# Nanobody side chains against a VapC toxin

The target is a type II toxin-antitoxin system VapC family toxin from Xanthobacter.

Target sequence: MIAYVTGTAIAEILADGPEALDLTTAIEAAKKVFTSSAAIYQAATILMDRHGLDAKMAMHGAESFARLAGIKVLPTTDQVYFDALTAREQQRRPGSNEPPDENALLDMAMCQQFRFPPRLLTAEGSASVR

Starting nanobody, numbered sequentially along the chain: EVQLQASGGGLVQPGGSLRLSCAASGIIVLFYSMSWYRQAPGKQREVVATIRSLGGPEYQDSVEGRFTISRDMAKNTVYLQMNSLKPEDTAVYFCNAGTGTLRGLDYWGQGTQVTVSS

A model of the two together, with the target as the first chain:
Amino acid sequence: MIAYVTGTAIAEILADGPEALDLTTAIEAAKKVFTSSAAIYQAATILMDRHGLDAKMAMHGAESFARLAGIKVLPTTDQVYFDALTAREQQRRPGSNEPPDENALLDMAMCQQFRFPPRLLTAEGSASVR
Amino acid sequence: EVQLQASGGGLVQPGGSLRLSCAASGIIVLFYSMSWYRQAPGKQREVVATIRSLGGPEYQDSVEGRFTISRDMAKNTVYLQMNSLKPEDTAVYFCNAGTGTLRGLDYWGQGTQVTVSS
């Protein structure tokens, strides 16, 4: 079974948040684990916004964790951005001022690059900072 | 390659103080649960203090109030300040870095001897 780890999951694990144990258990159970450069960027922004880290420390933390955990970081290609934009257009709701969840769109587009859909490992941790 | 270099041990009289240092390379100490363990002659290794990933300290009951674990991000180093030392604190002290949850992300330094003797 192949897994894809989102930026929210990486940040949750690094912060030892309430979902960290379930996420690391799922990573260990997977045969191959992937993430993306966009997810690394997202994890870094969460670490900066929620934990007060500067950009260098946040980026290095997310990158070094992926490397040490054996998570392969895939490039976020032009095709991924195009697929995310296409999905963004299709999800537009008339009359809504709610901004789209850009990171969820990118995560979905990354998962679409696989021949078979990976298990999506993600976290809600942003609302549960304790 | 991950390396943890423990230092700062020595011989001290009861009531004295020592500061142990654990300098890390290959990891960033902020993102690991950094712990000090100790092993006295004839006893099993036991955790003494932990500073959690992005978090605060936890202590064994017998050292709480006497020992302080901290980190220095500029030097990527974890310290154990040991005050009011007692003969029962005599042990080899080891630094550990772990995630607490992922196998294979658990690193150990060499030991440093602490001897408390009158």

All structures and binding effects here are computed, not measured.

## Across the three CDR loops

What does Phe31Leu + Leu54His + Arg103Glu, one swap per loop, do to the starting nanobody?

Result: The mutant ranks worse. Neither design docks reliably, so contacts cannot explain why. The start remains the reference, the design to beat.

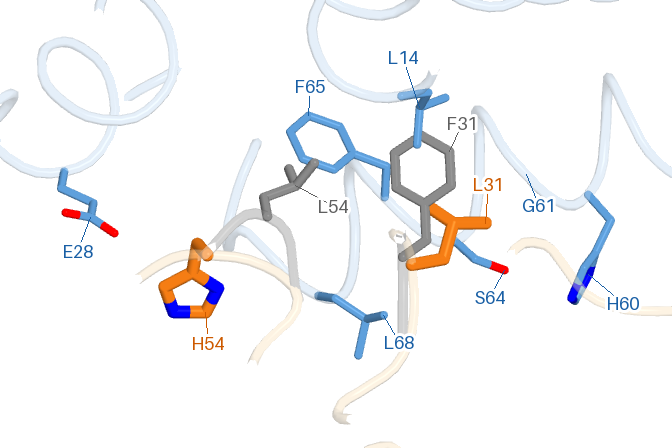
Phe31Leu and Leu54His near target Leu14, His60 and Phe65, with the old binder overlaid on the new pose (old side chains gray, new orange, target blue). Only one of the repeated predictions is pictured each time, with dashes for its possible hydrogen bonds; the text follows the consensus of the predictions, so the two can differ.

Does Gly100Leu, in CDR3, make a difference?

Result: Predicted binding is essentially unchanged. The placement stays uncertain, and Gly100 stays.

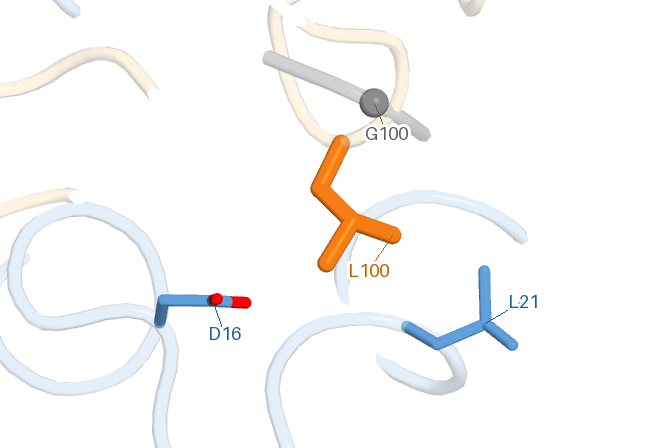
Gly100Leu with target Asp16 and Leu21.

How does Ile28Arg fare in CDR1?

Result: It is a poorer predicted binder and is dropped. Adding a long, positive side chain leaves the docking unresolved.

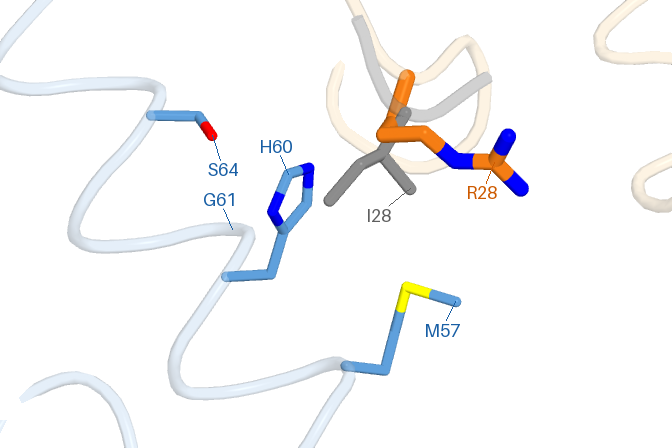
Ile28Arg with target Met57, His60, Gly61 and Ser64.

What about Ser33Asn, also in CDR1?

Result: Predicted binding is improved, and this mutant becomes the reference. A well-defined complex emerges, with Asn33 hydrogen-bonded to Asp16 in a target loop. The amide reaches farther than serine's hydroxyl, which may help it anchor on the carboxylate.

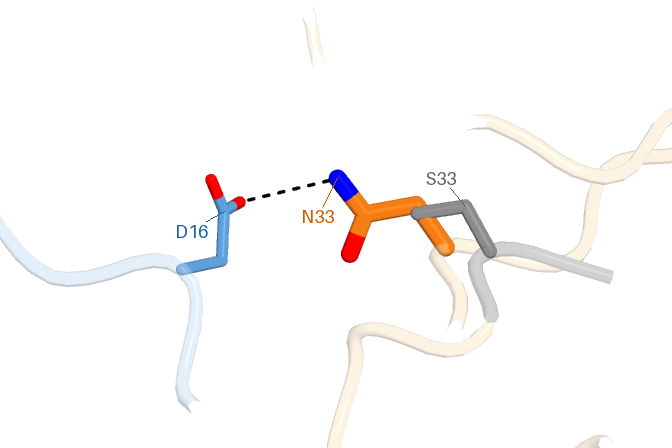
Ser33Asn with target Asp16.

## The loops facing the target's helices

How does Gly100Leu behave alongside Asn33?

Result: It ranks about level and is not kept. Where glycine has no lasting contact, leucine grazes target Ile13, but the binder's Leu102 leaves target Thr24 and Ile27. The added bulk seems to offer no net gain.

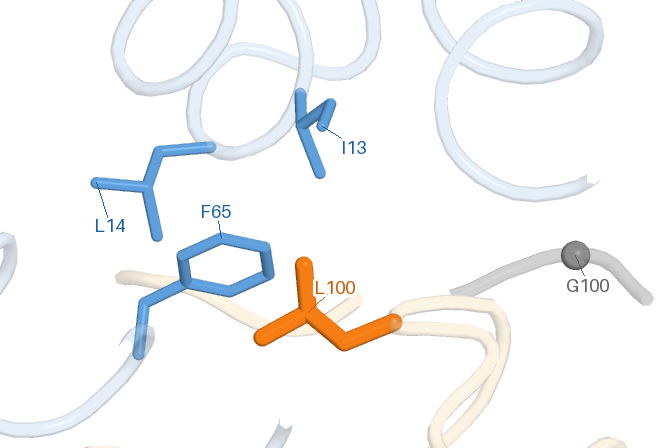
Gly100Leu near target Ile13, Leu14 and Phe65, with the old binder overlaid on the new pose.

What follows from Ile28Asp + Leu54Phe + Thr101Ser?

Result: The mutant is less likely to bind, by the model, and has no dependable pose. In the reference, Ile28 rests against target Met57 and His60, and Leu54 against target Ala15, His51 and Leu53. Thr101 touches target Leu21 and hydrogen-bonds to target Thr24 and Thr25. Three sites change together, so no single swap takes the blame.

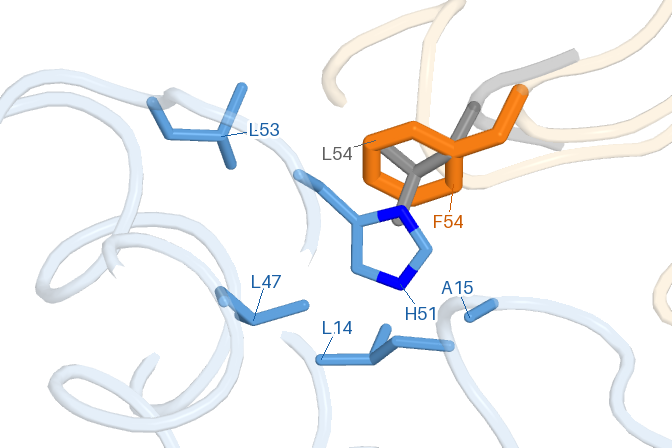
Leu54Phe with target Ala15, Leu47, His51 and Leu53.

What does Leu105Val, one carbon less in CDR3, do?

Result: It ranks worse, and the docking becomes uncertain. The retained Leu105 covers a hydrophobic patch of target Phe65, Leu68 and Ala69. Valine is also nonpolar, but it is shorter and branches beside the backbone, so it probably cannot fill that space.

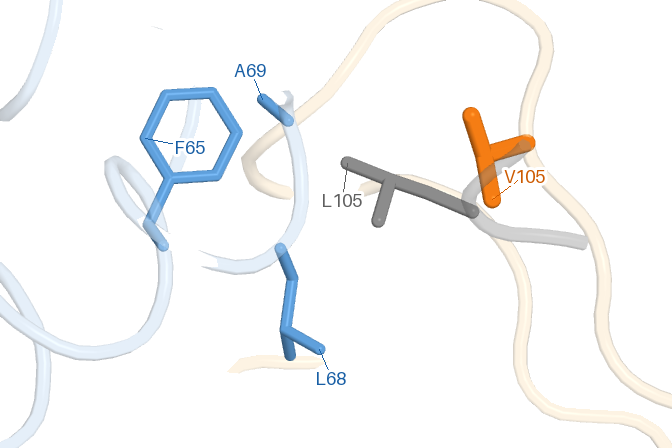
Leu105Val overlaid on the reference pose, with target Phe65, Leu68 and Ala69.

Where does Ile28Asp + Tyr32Phe + Gly104Asn lead?

Result: This is a far better predicted binder and the new reference. Asp28 trades isoleucine's nonpolar contacts for a hydrogen bond to target His60. Phe32 settles against target Leu68, which tyrosine only brushes, perhaps because a ring without a hydroxyl suits that greasy surface. Asn104 lightly touches target Glu28, as glycine does, and also target Leu68 and Ala69.

Nearby, the binder's Arg103 gains a salt bridge to target Glu28, and Thr101 adds hydrogen bonds to target Thr24 and Thr25. The credit belongs to the set, especially as Ile28Asp also appears in a losing mutant.

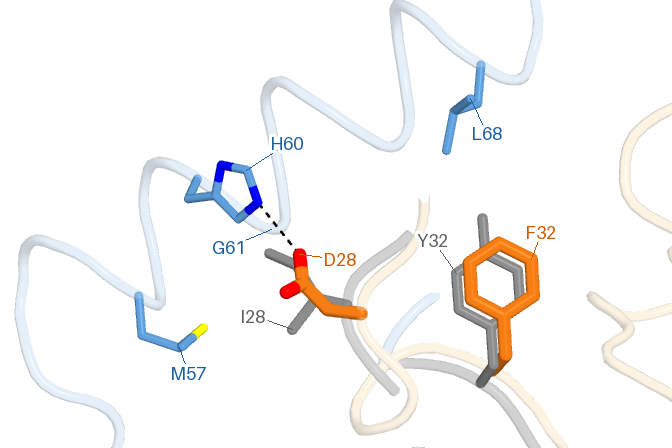
Ile28Asp and Tyr32Phe with target Met57, His60, Gly61 and Leu68.

## CDR2 and the middle of CDR3

How does Leu54Phe + Gly55Leu + Tyr107Met compare?

Result: Predicted binding is sharply reduced, so the reference holds. Phe54 keeps leucine's partners, Leu55 skims target Asp16, and Met107 loses tyrosine's faint touch on target Leu68. The binder's Phe32 also leaves target Leu68, while its Leu30 and Ser53 gain contact with target Leu53 and Ala15, respectively. These modest shifts do not readily explain so large a drop.

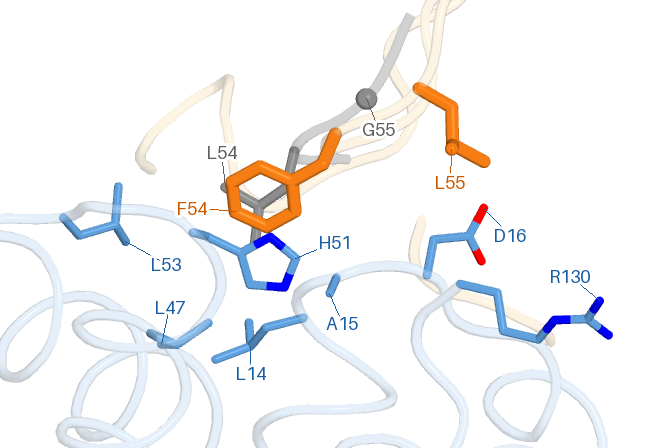
Leu54Phe and Gly55Leu with target Ala15, Asp16, His51 and Leu53.

What happens with Ser53Tyr + Gly56Arg + Leu102Asp?

Result: The mutant ranks far worse and cannot be placed reliably. In the reference, Ser53 hydrogen-bonds to the backbone of target Leu14, Gly56 has no regular partner, and Leu102 nestles among target Thr24, Ile27, Glu28 and Phe65. Aspartate would put charge against nonpolar groups and beside another acid, though the bulkier CDR2 residues may also contribute.

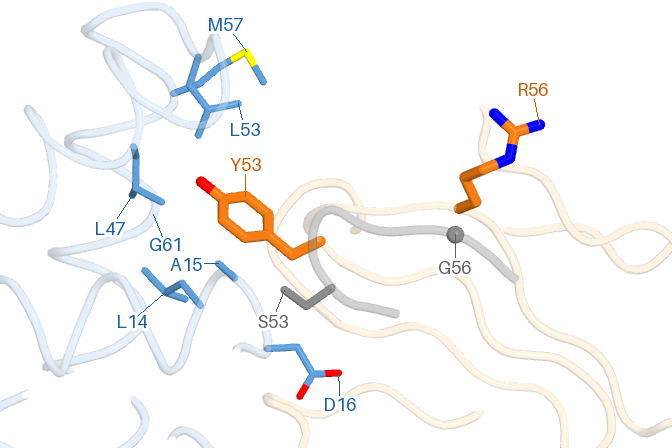
Ser53Tyr and Gly56Arg with target Leu14, Ala15 and Asp16.

What does Leu102Tyr do on its own?

Result: It is predicted to destabilize the complex greatly and is set aside. Tyrosine still meets target Thr24, Ile27 and Glu28, but exchanges target Phe65 for Ala69. The neighboring Thr101 loses hydrogen bonds to target Thr24 and Thr25. The site seems to prefer leucine's shape, and the ring may displace the loop.

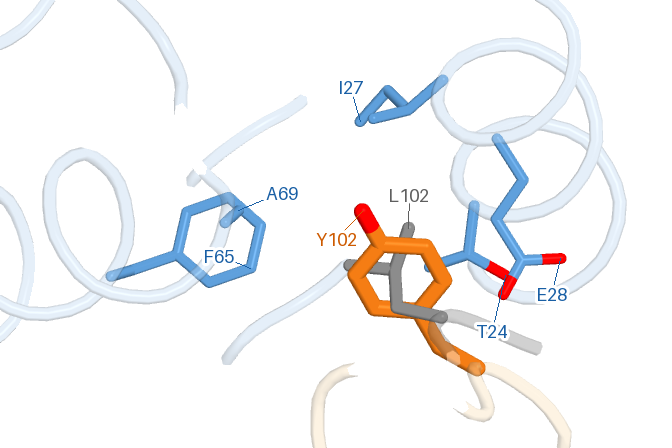
Leu102Tyr with target Thr24, Ile27, Glu28, Phe65 and Ala69.

And Phe31Trp + Leu102Met + Arg103Glu?

Result: It is a much poorer predicted binder, without a trustworthy pose. The reference's Phe31 sits among target Leu14, Leu53, Met57 and Gly61, where tryptophan may be too large. Methionine alters the fit at binder position 102, and Glu103 turns an attraction to target Glu28 into a likely repulsion. Any of these could matter.

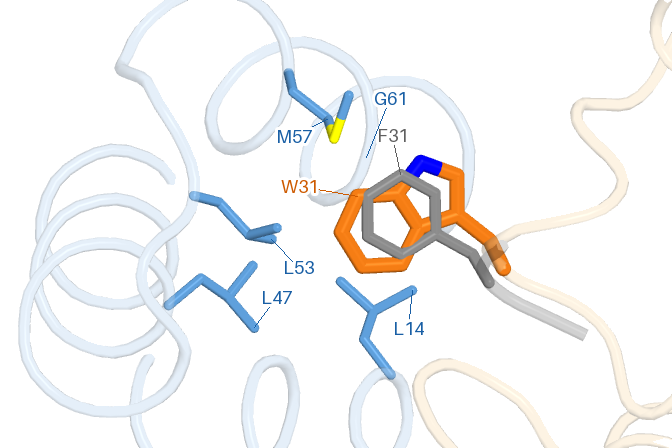
Phe31Trp with target Leu14, Leu53, Met57 and Gly61.

Does Gly55Asp matter in CDR2?

Result: The mutant ranks far worse, so glycine stays. Neither residue holds a contact with the target, leaving the drop unexplained by contacts. CDR2 may need a backbone shape that glycine adopts easily, which would also fit the mutant carrying Gly55Leu.

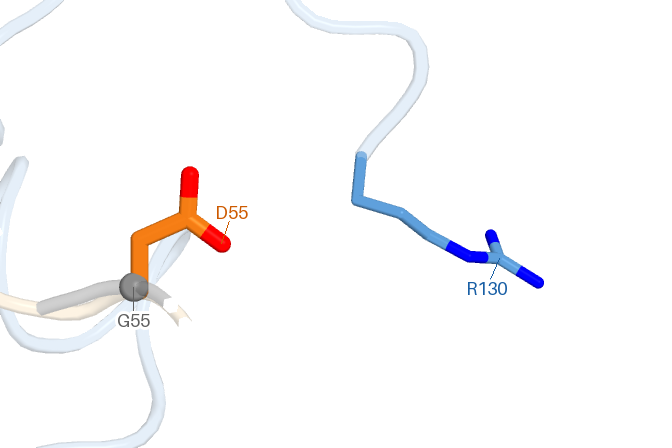
Gly55Asp with target Arg130.

## CDR3 and the contacts of CDR1

What comes of Gly98Lys + Thr99Ile + Thr101Gly, all in CDR3?

Result: Predicted binding is greatly improved, making this the reference. Lys98, like glycine before it, has no lasting partner. Ile99 lies against target Phe65, a fitting nonpolar match, whereas threonine only skirts target Ile13, Thr24 and Phe65.

Gly101 gives up threonine's hydrogen bonds and merely grazes the target, and Arg103 loses a backbone hydrogen bond to target Glu28. However, the backbone of the binder's Gly100 now bonds to target Thr24. A more flexible loop may seat its hydrophobic residues better, though no swap is isolated. Losing hydrogen bonds need not mean a worse design.

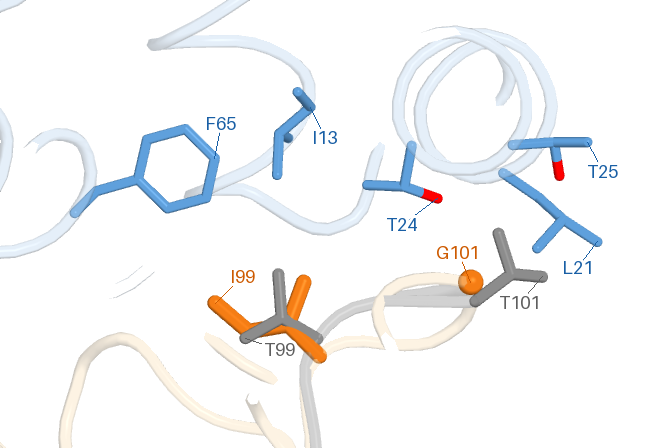
Thr99Ile and Thr101Gly with target Ile13, Leu21, Thr24, Thr25 and Phe65.

How does Phe31Leu + Phe32Tyr + Leu54Ile perform?

Result: It is less likely to bind, by the model, and is not kept. Leu31 no longer reaches target Met57, Tyr32 only brushes target Leu68, and Ile54 misses target Leu53. Each site loses some nonpolar contact, which the binder's Val2, newly against target Leu68, apparently cannot repay.

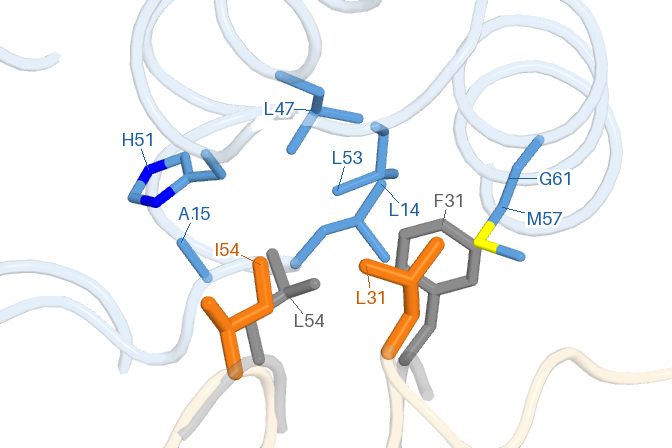
Phe31Leu and Leu54Ile with target Leu14, Ala15, His51, Leu53 and Met57.

What is the effect of Asp28Tyr + Arg52Val + Ser53Met?

Result: The mutant ranks worse and is dropped. Tyr28 preserves a hydrogen bond to target His60 and spreads over target Met57, His60 and Ser64. But Val52 loses arginine's salt bridge and hydrogen bond to target Asp16, and the binder's Asn33 lets go of that residue too. Met53 leans on target Leu14 and Asp16 in place of serine's hydrogen bond. The added packing probably cannot replace this polar network.

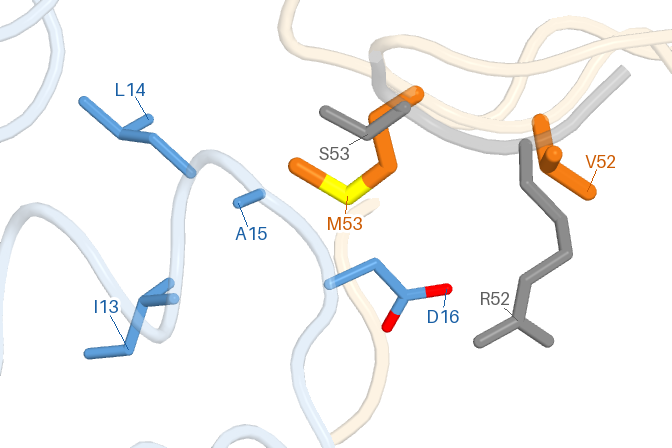
Arg52Val and Ser53Met with target Ile13, Leu14, Ala15 and Asp16.

What about Phe31Met + Leu102Ala + Tyr107Phe?

Result: Predicted binding falls steeply, and the reference stands. Met31 misses target Met57, Ala102 retains only target Thr24, and Phe107 loses the light touch on target Leu68. The binder's Asp28 and Gly100 lose their hydrogen bonds, while Arg103 trades packing against target Glu28 for a backbone bond to it. Underfilled sites are a plausible cause, though the swaps cannot be separated.

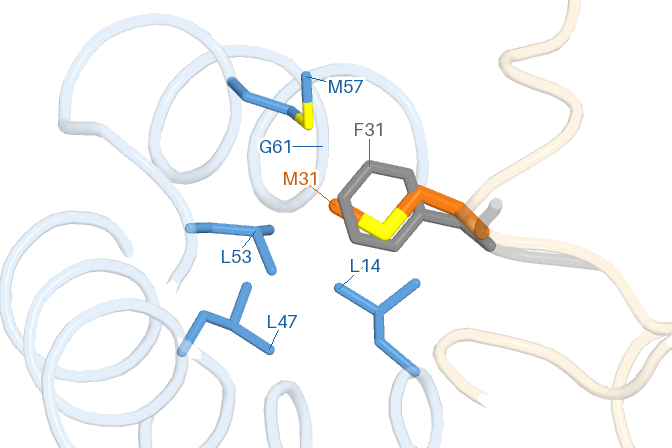
Phe31Met with target Leu14, Leu53, Met57 and Gly61.

## What the target asks of a binder

The best design carries Ile28Asp + Tyr32Phe + Ser33Asn + Gly98Lys + Thr99Ile + Thr101Gly + Gly104Asn. It has a well-defined modelled interface and is a far better predicted binder than the start.

Its sequence: EVQLQASGGGLVQPGGSLRLSCAASGIDVLFFNMSWYRQAPGKQREVVATIRSLGGPEYQDSVEGRFTISRDMAKNTVYLQMNSLKPEDTAVYFCNAKIGGLRNLDYWGQGTQVTVSS

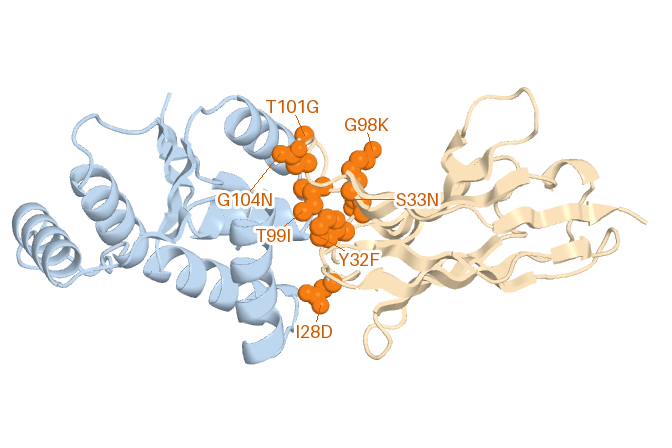
The final complex, with the target pale blue, the binder pale orange and side chains that differ from the start as orange spheres.

The predictions favor well-fitted hydrophobic side chains in two areas. Binder Phe31 and Leu54 cover the surface around target Leu14, Ala15, Leu53 and Met57. Binder Phe32, Ile99, Leu102 and Leu105 cover the helical patch around target Ile27, Phe65, Leu68 and Ala69.

They also favor complementary polar groups: Asn33 and Arg52 for target Asp16, Arg103 for target Glu28, Asp28 for target His60, and Ser53 and Gly100 for hydrogen bonds to target Leu14 and Thr24, respectively.

Single swaps argue against shortening the binder's Leu105, putting tyrosine at 102, or replacing Gly55 with aspartate. With less certainty, combined swaps argue against resizing Phe31, shrinking or charging Leu102, and removing the positive charges that face the target's acids.